# Designing an antibody Fv against a Bacteroidota carrier domain-containing protein

The target, a carrier domain-containing protein from Bacteroidota: MKNQIIEQIRENLLEIIPELEGKIISNDEKLSDIGANSIDRAELIALTLEQLEKEIPRIELAGAQTINELAELIAEK

The starting Fv, with its heavy chain (HC) and light chain (LC) each numbered sequentially: VH: EVQLQQSGAELVRPGASVKLSCTASGFRFAFAVMHWVKQRPEQGLEWIGRINPNFDIKRYAPKFQDKATITADTSSNTAYLQLSSLTSEDTAVYYCTREVYKRFPYLYYWGQGTTLTVSS VL: DIQMTQTTSSLSASLGDRVTISCRASQDISNKLNWYQQKPDGTVKLLIYYASNLASGVPSRFSGSGSGTDYSLTISNLEQEDIATYFCQQDYDYPYTFGGGTKLEIK

In silico complex, binder last:
């Protein structure tokens, strides 16, 4: 589950920020350092939750700064 | 270029099963949500269900839960719609469509449709 | 299920006219309303999403409006290529549901 969520988040990030195509992105790199602004992060979360058909309040995900952290919180529900 | 290519027309007998296909190109199929829609001339358009291939998460409209099975094969970039226990009510055109997200989800890319005729 | 009603099933208009097609939901759907065009050959195309957003590649003569339960698609300056059937669809709640369609013909 967590690994599939990581893969989905990585794909969604490329959809939201096409400029990342071809770049090496670490799962432990901060999303802000990757180039995701606050709007990009909100869209990333919304899209990923919609695809998983999960209803998690955004405030419960607010502490996630990396792909790994976001995936872990989403996997825990 | 995004393309959804659907399988050809089917003529089948009542009581049989059929499996319709939708082959995708131009996007990363495994991570996209795919939907199926039924159209009959007098009933209009009916949403059948959706699948997220990466998670194998499926959702069906209640009226199709015992009629339709949606699957996906990520190795061939193909979504499938299987219809069982066919009756004349299943005679229709079936569309696959890909969800796109930009602030909101919407069904932007459509296949050409597959005509299914159930004839006794 | 949320019922979507297009009370006008067929509509005739002249080239250059402004045409409005109505759609009513059986409950408030919070602008989660999409409009589709289906050409006579069966080709389906998204026109409008989230009540008023124009989809990519769609001419600006198409517009959507409304809120709550009442929504409209407007086609300004009607062209021959606009001969089609127009469907509304809600994505507020599962199952997604469509209106019965409005067939547009040119006089």
């Amino acid at each position: 589950m967590k690994n599939q969520i990581i893969e989905q988040i990585r794909e969604n990030l490329l959809e939201i920020i096409p400029e990342l195509e071809g770049k090496i992105i670490s799962n432990d790199e901060k999303l802000s350092d990757i180039g995701a602004n606050s709007i990009d992060r909100a869209e990333l979360i919304a899209l990923t939750l919609e695809q998983l058909e999960k209803e998690i309040p955004r405030i419960e995900l607010a502490g996630a700064q990396t792909i790994n952290e976001l995936a872990e919180l989403i996997a825990e529900k | 270029e995004v393309q959804l290519q659907q399988s050809g027309a089917e003529l089948v007998r009542p009581g049989a099963s059929v499996k319709l296909s939708c082959t995708a190109s131009g996007f990363r199929f495994a991570f996209a949500v795919m939907h199926w829609v039924k159209q009959r001339p007098e009933q209009g358009l009916e949403w059948i269900g959706r699948i997220n291939p990466n998670f194998d998460i499926k959702r069906y409209a209640p009226k199709f839960q015992d009629k339709a099975t949606i699957t996906a094969d990520t190795s061939s970039n193909t979504a499938y719609l299987q219809l069982s226990s066919l009756t004349s009510e299943d005679t229709a055109v079936y569309y696959c469509t890909r969800e796109v997200y930009k602030r909101f989800p919407y069904l932007y890319y459509w296949g050409q449709g597959t005509t299914l005729t159930v004839s006794s | 299920d949320i019922q979507m009603t297009q009370t006008t099933s067929s509509l005739s208009a002249s080239l250059g006219d402004r045409v409005t097609i109505s759609c009513r939901a059986s409950q408030d759907i919070s602008n989660k309303l999409n409009w589709y065009q289906q050409k006579p050959d069966g080709t389906v195309k998204l026109l409008i999403y989230y009540a008023s957003n124009l989809a990519s590649g769609v001419p600006s003569r198409f517009s959507g409006s409304g809120s709550g339960t009442d929504y409209s698609l407007t086609i300004s300056n009607l062209e021959q290529e606009d001969i089609a059937t127009y469907f509304c669809q809600q994505d507020y709640d599962y199952p997604y549901t469509f209106g019965g369609g409005t067939k547009l013909e040119i006089k």

Every structure and binding effect described here is computed, and none has been measured.

## 1. What happens when HC R50Y is paired with HC R98L?

Computed binding drops sharply from the starting design, which remains the baseline. HC Arg50, in CDR-H2, forms salt bridges with the target's Glu50 and Glu53 and hydrogen-bonds to the Glu50 backbone. HC Arg98, in CDR-H3, pairs with target Glu15. The variant has no reliable pose to inspect. Removing two positive charges that face glutamates is a likely cause, though their shares cannot be separated.

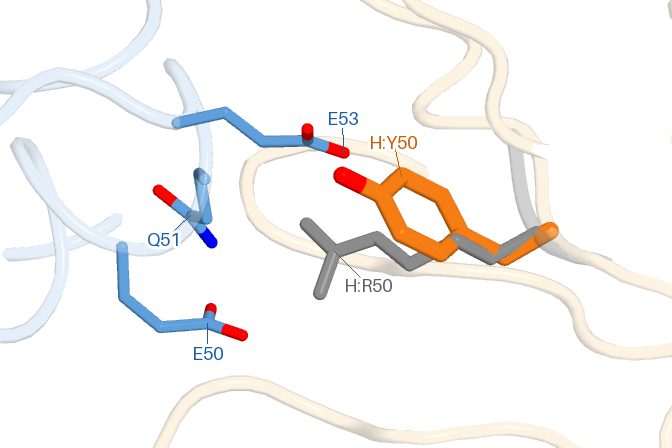
HC R50Y, laid onto the baseline pose near target Glu50, Gln51 and Glu53, with the old side chain gray, the new one orange and target residues blue. The close-ups each come from a single predicted structure, whose polar contacts are dashed; the text goes by what most predictions agree on, which may be fewer bonds.

## 2. How do HC R50M and HC E99D fare together?

This pair comes out far behind in the prediction and is dropped. Methionine is long and flexible like arginine, but cannot form its salt bridges. Aspartate shortens HC Glu99, in CDR-H3, while keeping a negative charge that already sits close to target Glu50. The pose is too uncertain to show which edit matters more.

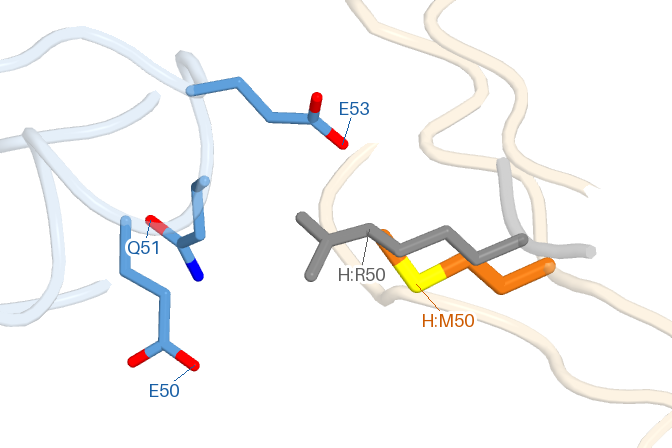
HC R50M near target Glu50, Gln51 and Glu53.

## 3. What does HC R50F do alone?

Predicted affinity is lower, so the baseline stands. The phenylalanine only grazes target Glu53, and the arginine's salt bridges and hydrogen bond are gone. HC Pro105 picks up contact with target Glu50, evidently too little to compensate. This single edit suggests that the acidic patch needs a charged partner more than an aromatic ring.

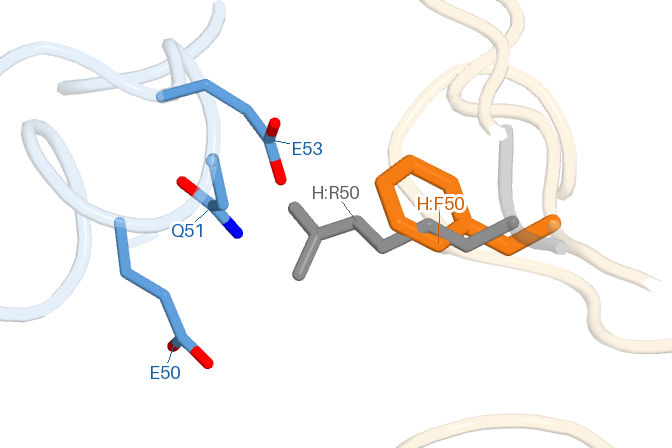
HC R50F beside target Glu50, Gln51 and Glu53.

## 4. What follows from HC A30R with HC E99Q?

The modelled interaction gets stronger, and both edits enter the baseline. HC Ala30, in CDR-H1, had no lasting contact, whereas arginine reaches target Glu7 and forms a salt bridge. HC Gln99 replaces a like-charge encounter with a hydrogen bond to target Glu50, and HC Tyr101 gains contact with target Ala46.

Glutamine keeps roughly the shape of glutamate while shedding its charge and offering a hydrogen-bond donor. Both edits suit an acidic surface, and this round cannot divide the credit.

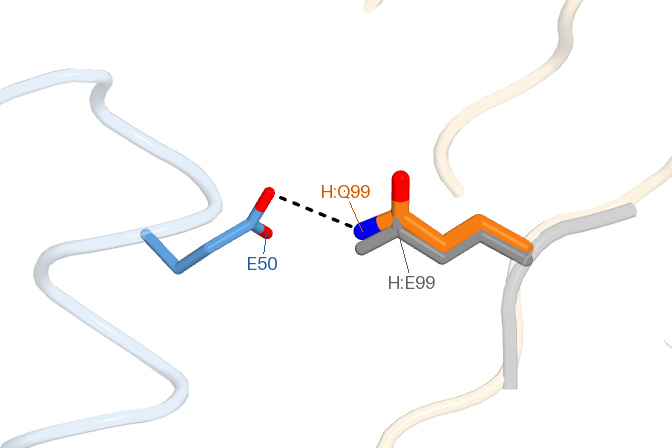
HC E99Q beside target Glu50.

## 5. Where do HC R50N and HC F55Q take the design?

It falls well behind the baseline in the prediction, and neither edit is kept. Asparagine lacks the reach and charge that HC Arg50 brings to target Glu50 and Glu53. HC Phe55, in CDR-H2, rests against target Gln4, Ile5, Gln8 and Leu52, a partly hydrophobic patch that glutamine may suit poorly. No dependable pose emerges, and the arginine's loss alone could explain much of the decline.

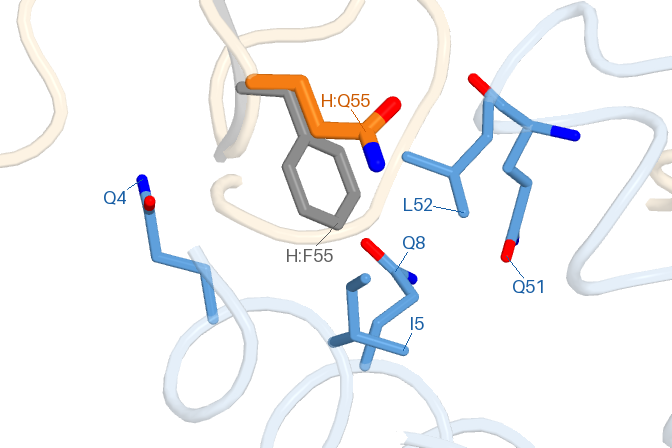
HC F55Q, laid onto the baseline pose near target Gln4, Ile5, Gln8, Gln51 and Leu52.

## 6. How does the interface respond to HC F55L?

Computed binding goes up, making this the new baseline. Leucine keeps the ring's contacts with target Gln4, Ile5 and Leu52 but gives up Gln8. HC Asn52 now hydrogen-bonds to that Gln8 instead of the target's Gln51 backbone, and LC Tyr94 comes to rest against target Glu53. A smaller hydrophobic side chain may cover the patch while letting its neighbours settle more favorably.

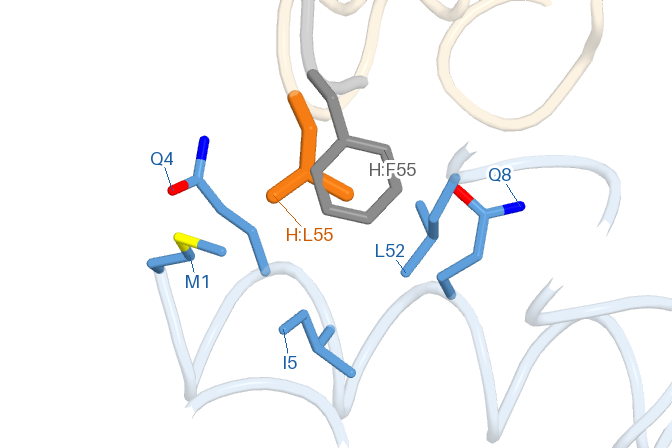
HC F55L among target Met1, Gln4, Ile5, Gln8 and Leu52.

## 7. What comes of HC N52Q plus HC N54L?

Predicted affinity is much lower, and the baseline keeps both CDR-H2 asparagines. HC Gln52 still hydrogen-bonds to target Gln8. HC Leu54 retains a backbone hydrogen bond to target Gln4 and lies against it, but loses the asparagine's side-chain bonds to Gln8 and the Gln4 backbone.

HC Leu55 also loses target Ile5, and HC Tyr101 loses target Glu43 and Ala46. The missing hydrogen bonds are a plausible cause, although the longer side chain at HC position 52 could also disturb the fit.

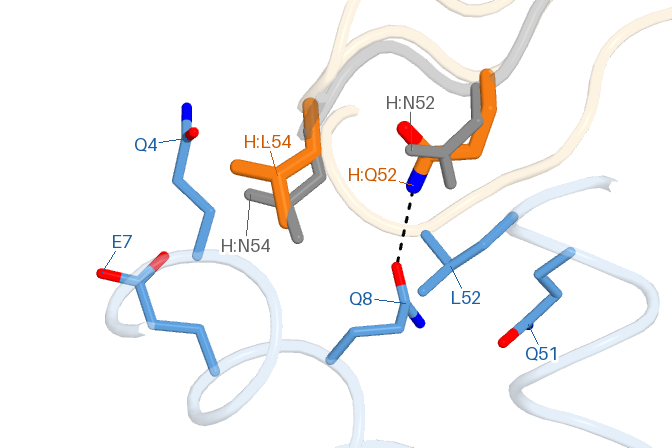
HC N54L and HC N52Q near target Gln4, Glu7, Gln8, Gln51 and Leu52.

## 8. What is the effect of HC P105D?

The modelled interaction gets much weaker, and the edit is discarded. HC Pro105, in CDR-H3, sits against target Glu50. Aspartate would put a negative charge beside that glutamate and remove proline's restraint on the loop. Either could matter, but the variant cannot be placed on the target with confidence.

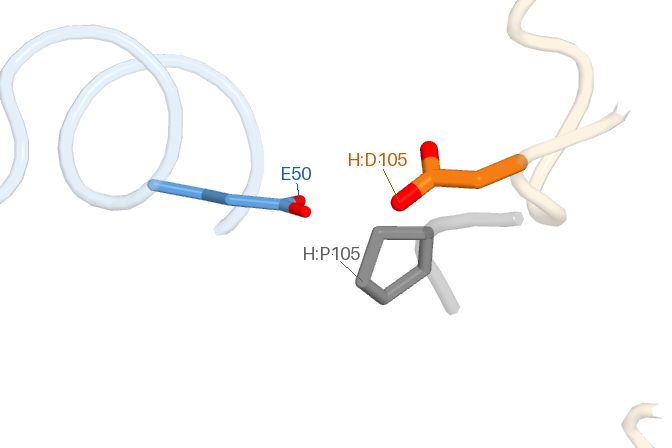
HC P105D near target Glu50.

## 9. How does the prediction treat HC R28Y with LC Y94F?

The pair comes out far behind, leaving the baseline as it is. HC Arg28, in CDR-H1, lies against target Glu11 and forms salt bridges with both Glu11 and Glu21. Tyrosine merely brushes Glu11. In CDR-L3, LC Phe94 preserves the packing against target Glu53. The lost salt bridges look like the main cost, though neither edit is tested alone.

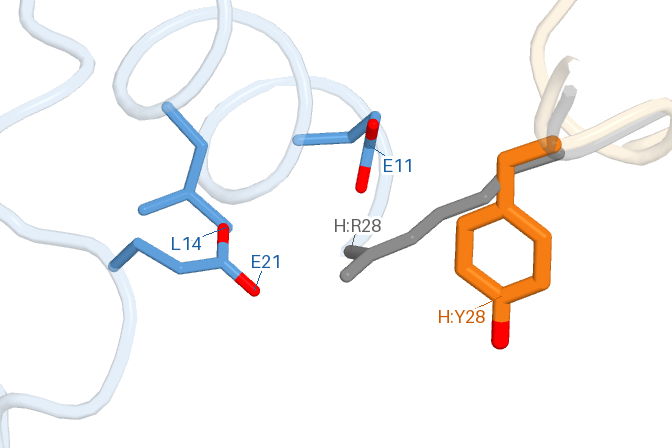
HC R28Y near target Glu11, Leu14 and Glu21.

## 10. What changes with HC R30Q?

Computed binding goes down, so arginine stays. Its salt bridge with target Glu7 disappears, and glutamine finds no stable contact in its place. Being long and polar is apparently not enough here, which supports the idea that HC Arg30 contributed to the gain in round 4.

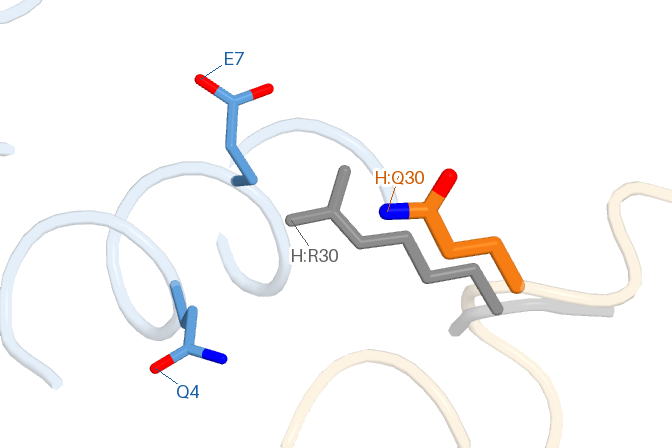
HC R30Q near target Gln4 and Glu7.

## 11. What does HC R103V bring?

Predicted affinity falls, and the edit is not carried forward. HC Arg103, in CDR-H3, hydrogen-bonds to target Glu43 through its backbone, and valine keeps that bond.

The differences lie elsewhere. HC Leu55 gains contact with target Gln8 and Gln51, but HC Val33 loses Gln51, HC Pro105 loses Glu50, and the HC Asn54 backbone releases Gln4. Valine branches close to the backbone, so it may reshape the loop and shift how the Fv sits.

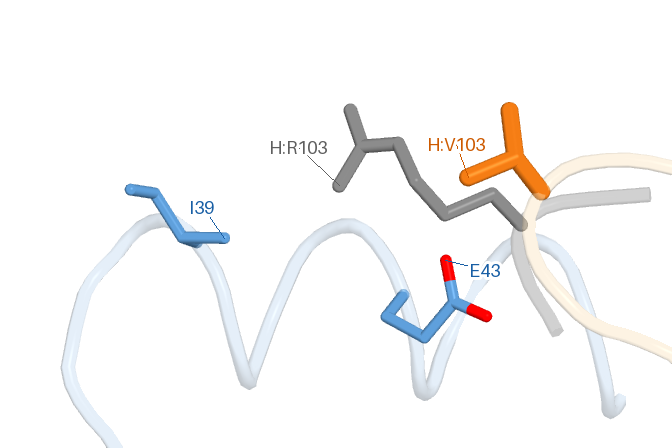
HC R103V near target Ile39 and Glu43.

## 12. And what about HC R103S?

Serine comes out ahead in the prediction and joins the baseline. The backbone hydrogen bond to target Glu43 persists and no other contact changes, so the contacts do not explain the gain. Arginine, valine and serine all make this bond. Perhaps a small, polar, unbranched side chain simply fits the loop most easily.

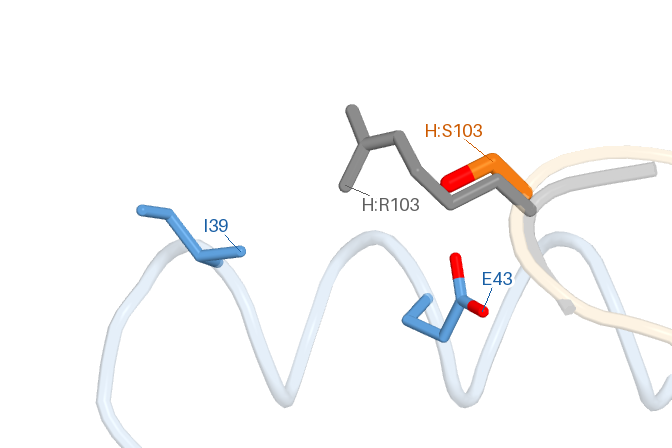
HC R103S near target Ile39 and Glu43.

## 13. How does HC R30I compare with the baseline?

The modelled interaction gets weaker, and the baseline holds. Isoleucine cannot replace the salt bridge to target Glu7 and makes no consistent contact of its own. Hydrophobic bulk seems to have little to pack against here.

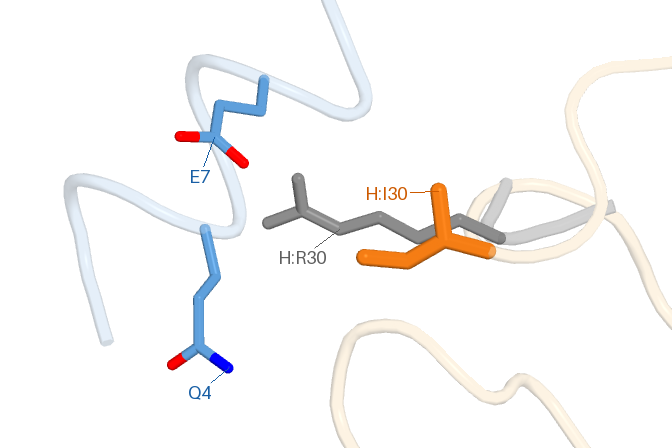
HC R30I near target Gln4 and Glu7.

## 14. What results from HC Y101S?

Computed binding goes down steeply, so tyrosine is retained. HC Tyr101, in CDR-H3, spreads across the target's helical residues Glu43, Ala46, Leu47 and Glu50. Serine keeps a hydroxyl but is far too small to span them, and the variant yields no trustworthy pose. The ring's broad surface probably anchors this loop.

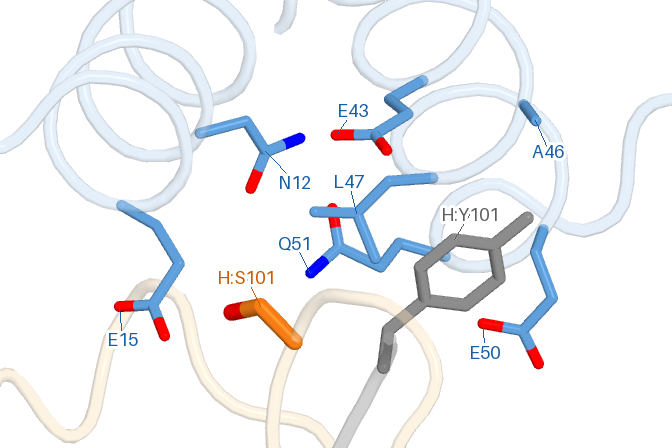
HC Y101S near target Glu43, Ala46, Leu47 and Glu50.

## 15. Where does HC R30N land?

It lands far behind in the prediction and is set aside. Asparagine loses the salt bridge to target Glu7 without gaining a lasting contact, and HC Arg50 also loses a hydrogen bond to the target's Gln51 backbone. That second loss may help explain why it fares worse than glutamine or isoleucine. All three lack arginine's positive charge.

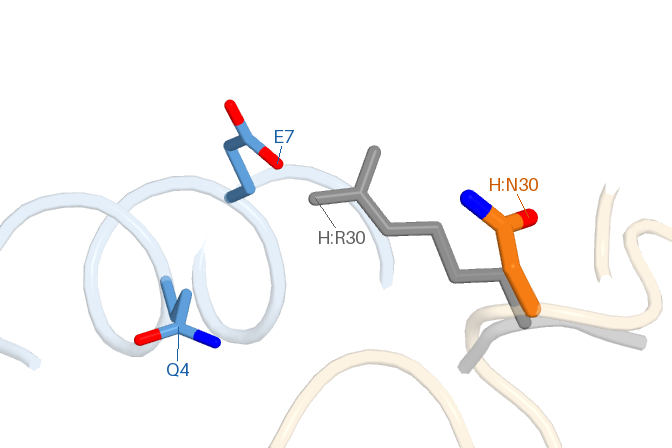
HC R30N near target Gln4 and Glu7.

## What the target wants from a binder

The best design is the baseline from round 12, carrying HC A30R, E99Q, F55L and R103S. Its predicted affinity is much higher than the starting design's, and its interface is modelled with confidence.

Its sequence: VH: EVQLQQSGAELVRPGASVKLSCTASGFRFRFAVMHWVKQRPEQGLEWIGRINPNLDIKRYAPKFQDKATITADTSSNTAYLQLSSLTSEDTAVYYCTRQVYKSFPYLYYWGQGTTLTVSS VL: DIQMTQTTSSLSASLGDRVTISCRASQDISNKLNWYQQKPDGTVKLLIYYASNLASGVPSRFSGSGSGTDYSLTISNLEQEDIATYFCQQDYDYPYTFGGGTKLEIK

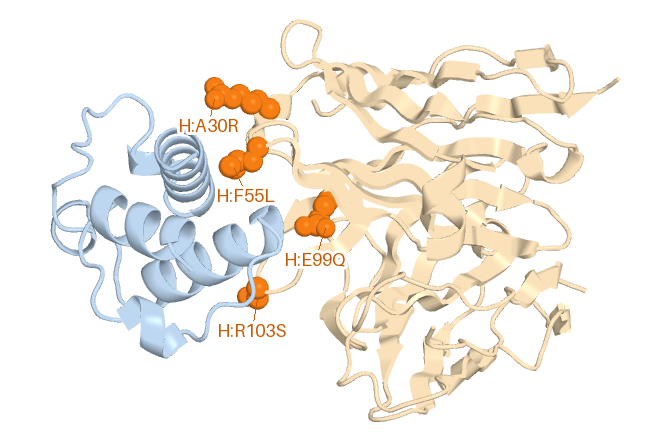
The final complex, with the target pale blue, the binder pale orange and side chains that differ from the start as orange spheres.

The predictions favor arginines that reach the target's glutamates: HC Arg30 for Glu7, HC Arg50 for Glu50 and Glu53, and, on less direct evidence, HC Arg28 for Glu11 and Glu21. Near target Glu50 they favor uncharged residues at HC Gln99 and Pro105.

For packing, they favor the large ring of HC Tyr101 over target Ala46 and Leu47, and the more compact HC Leu55 against target Gln4 and Leu52. The pair HC Asn52 and Asn54 supplies hydrogen bonds around target Gln4 and Gln8. HC Phe31, Ile57 and Arg59 also contact the target but remain untested.

The predictions weigh against neutralizing those three arginines, placing acids beside target Glu50, or shrinking HC Tyr101 to serine. Positive charge is not favored everywhere, however: at HC position 103, where the contact runs through the backbone, serine is preferred to both arginine and valine.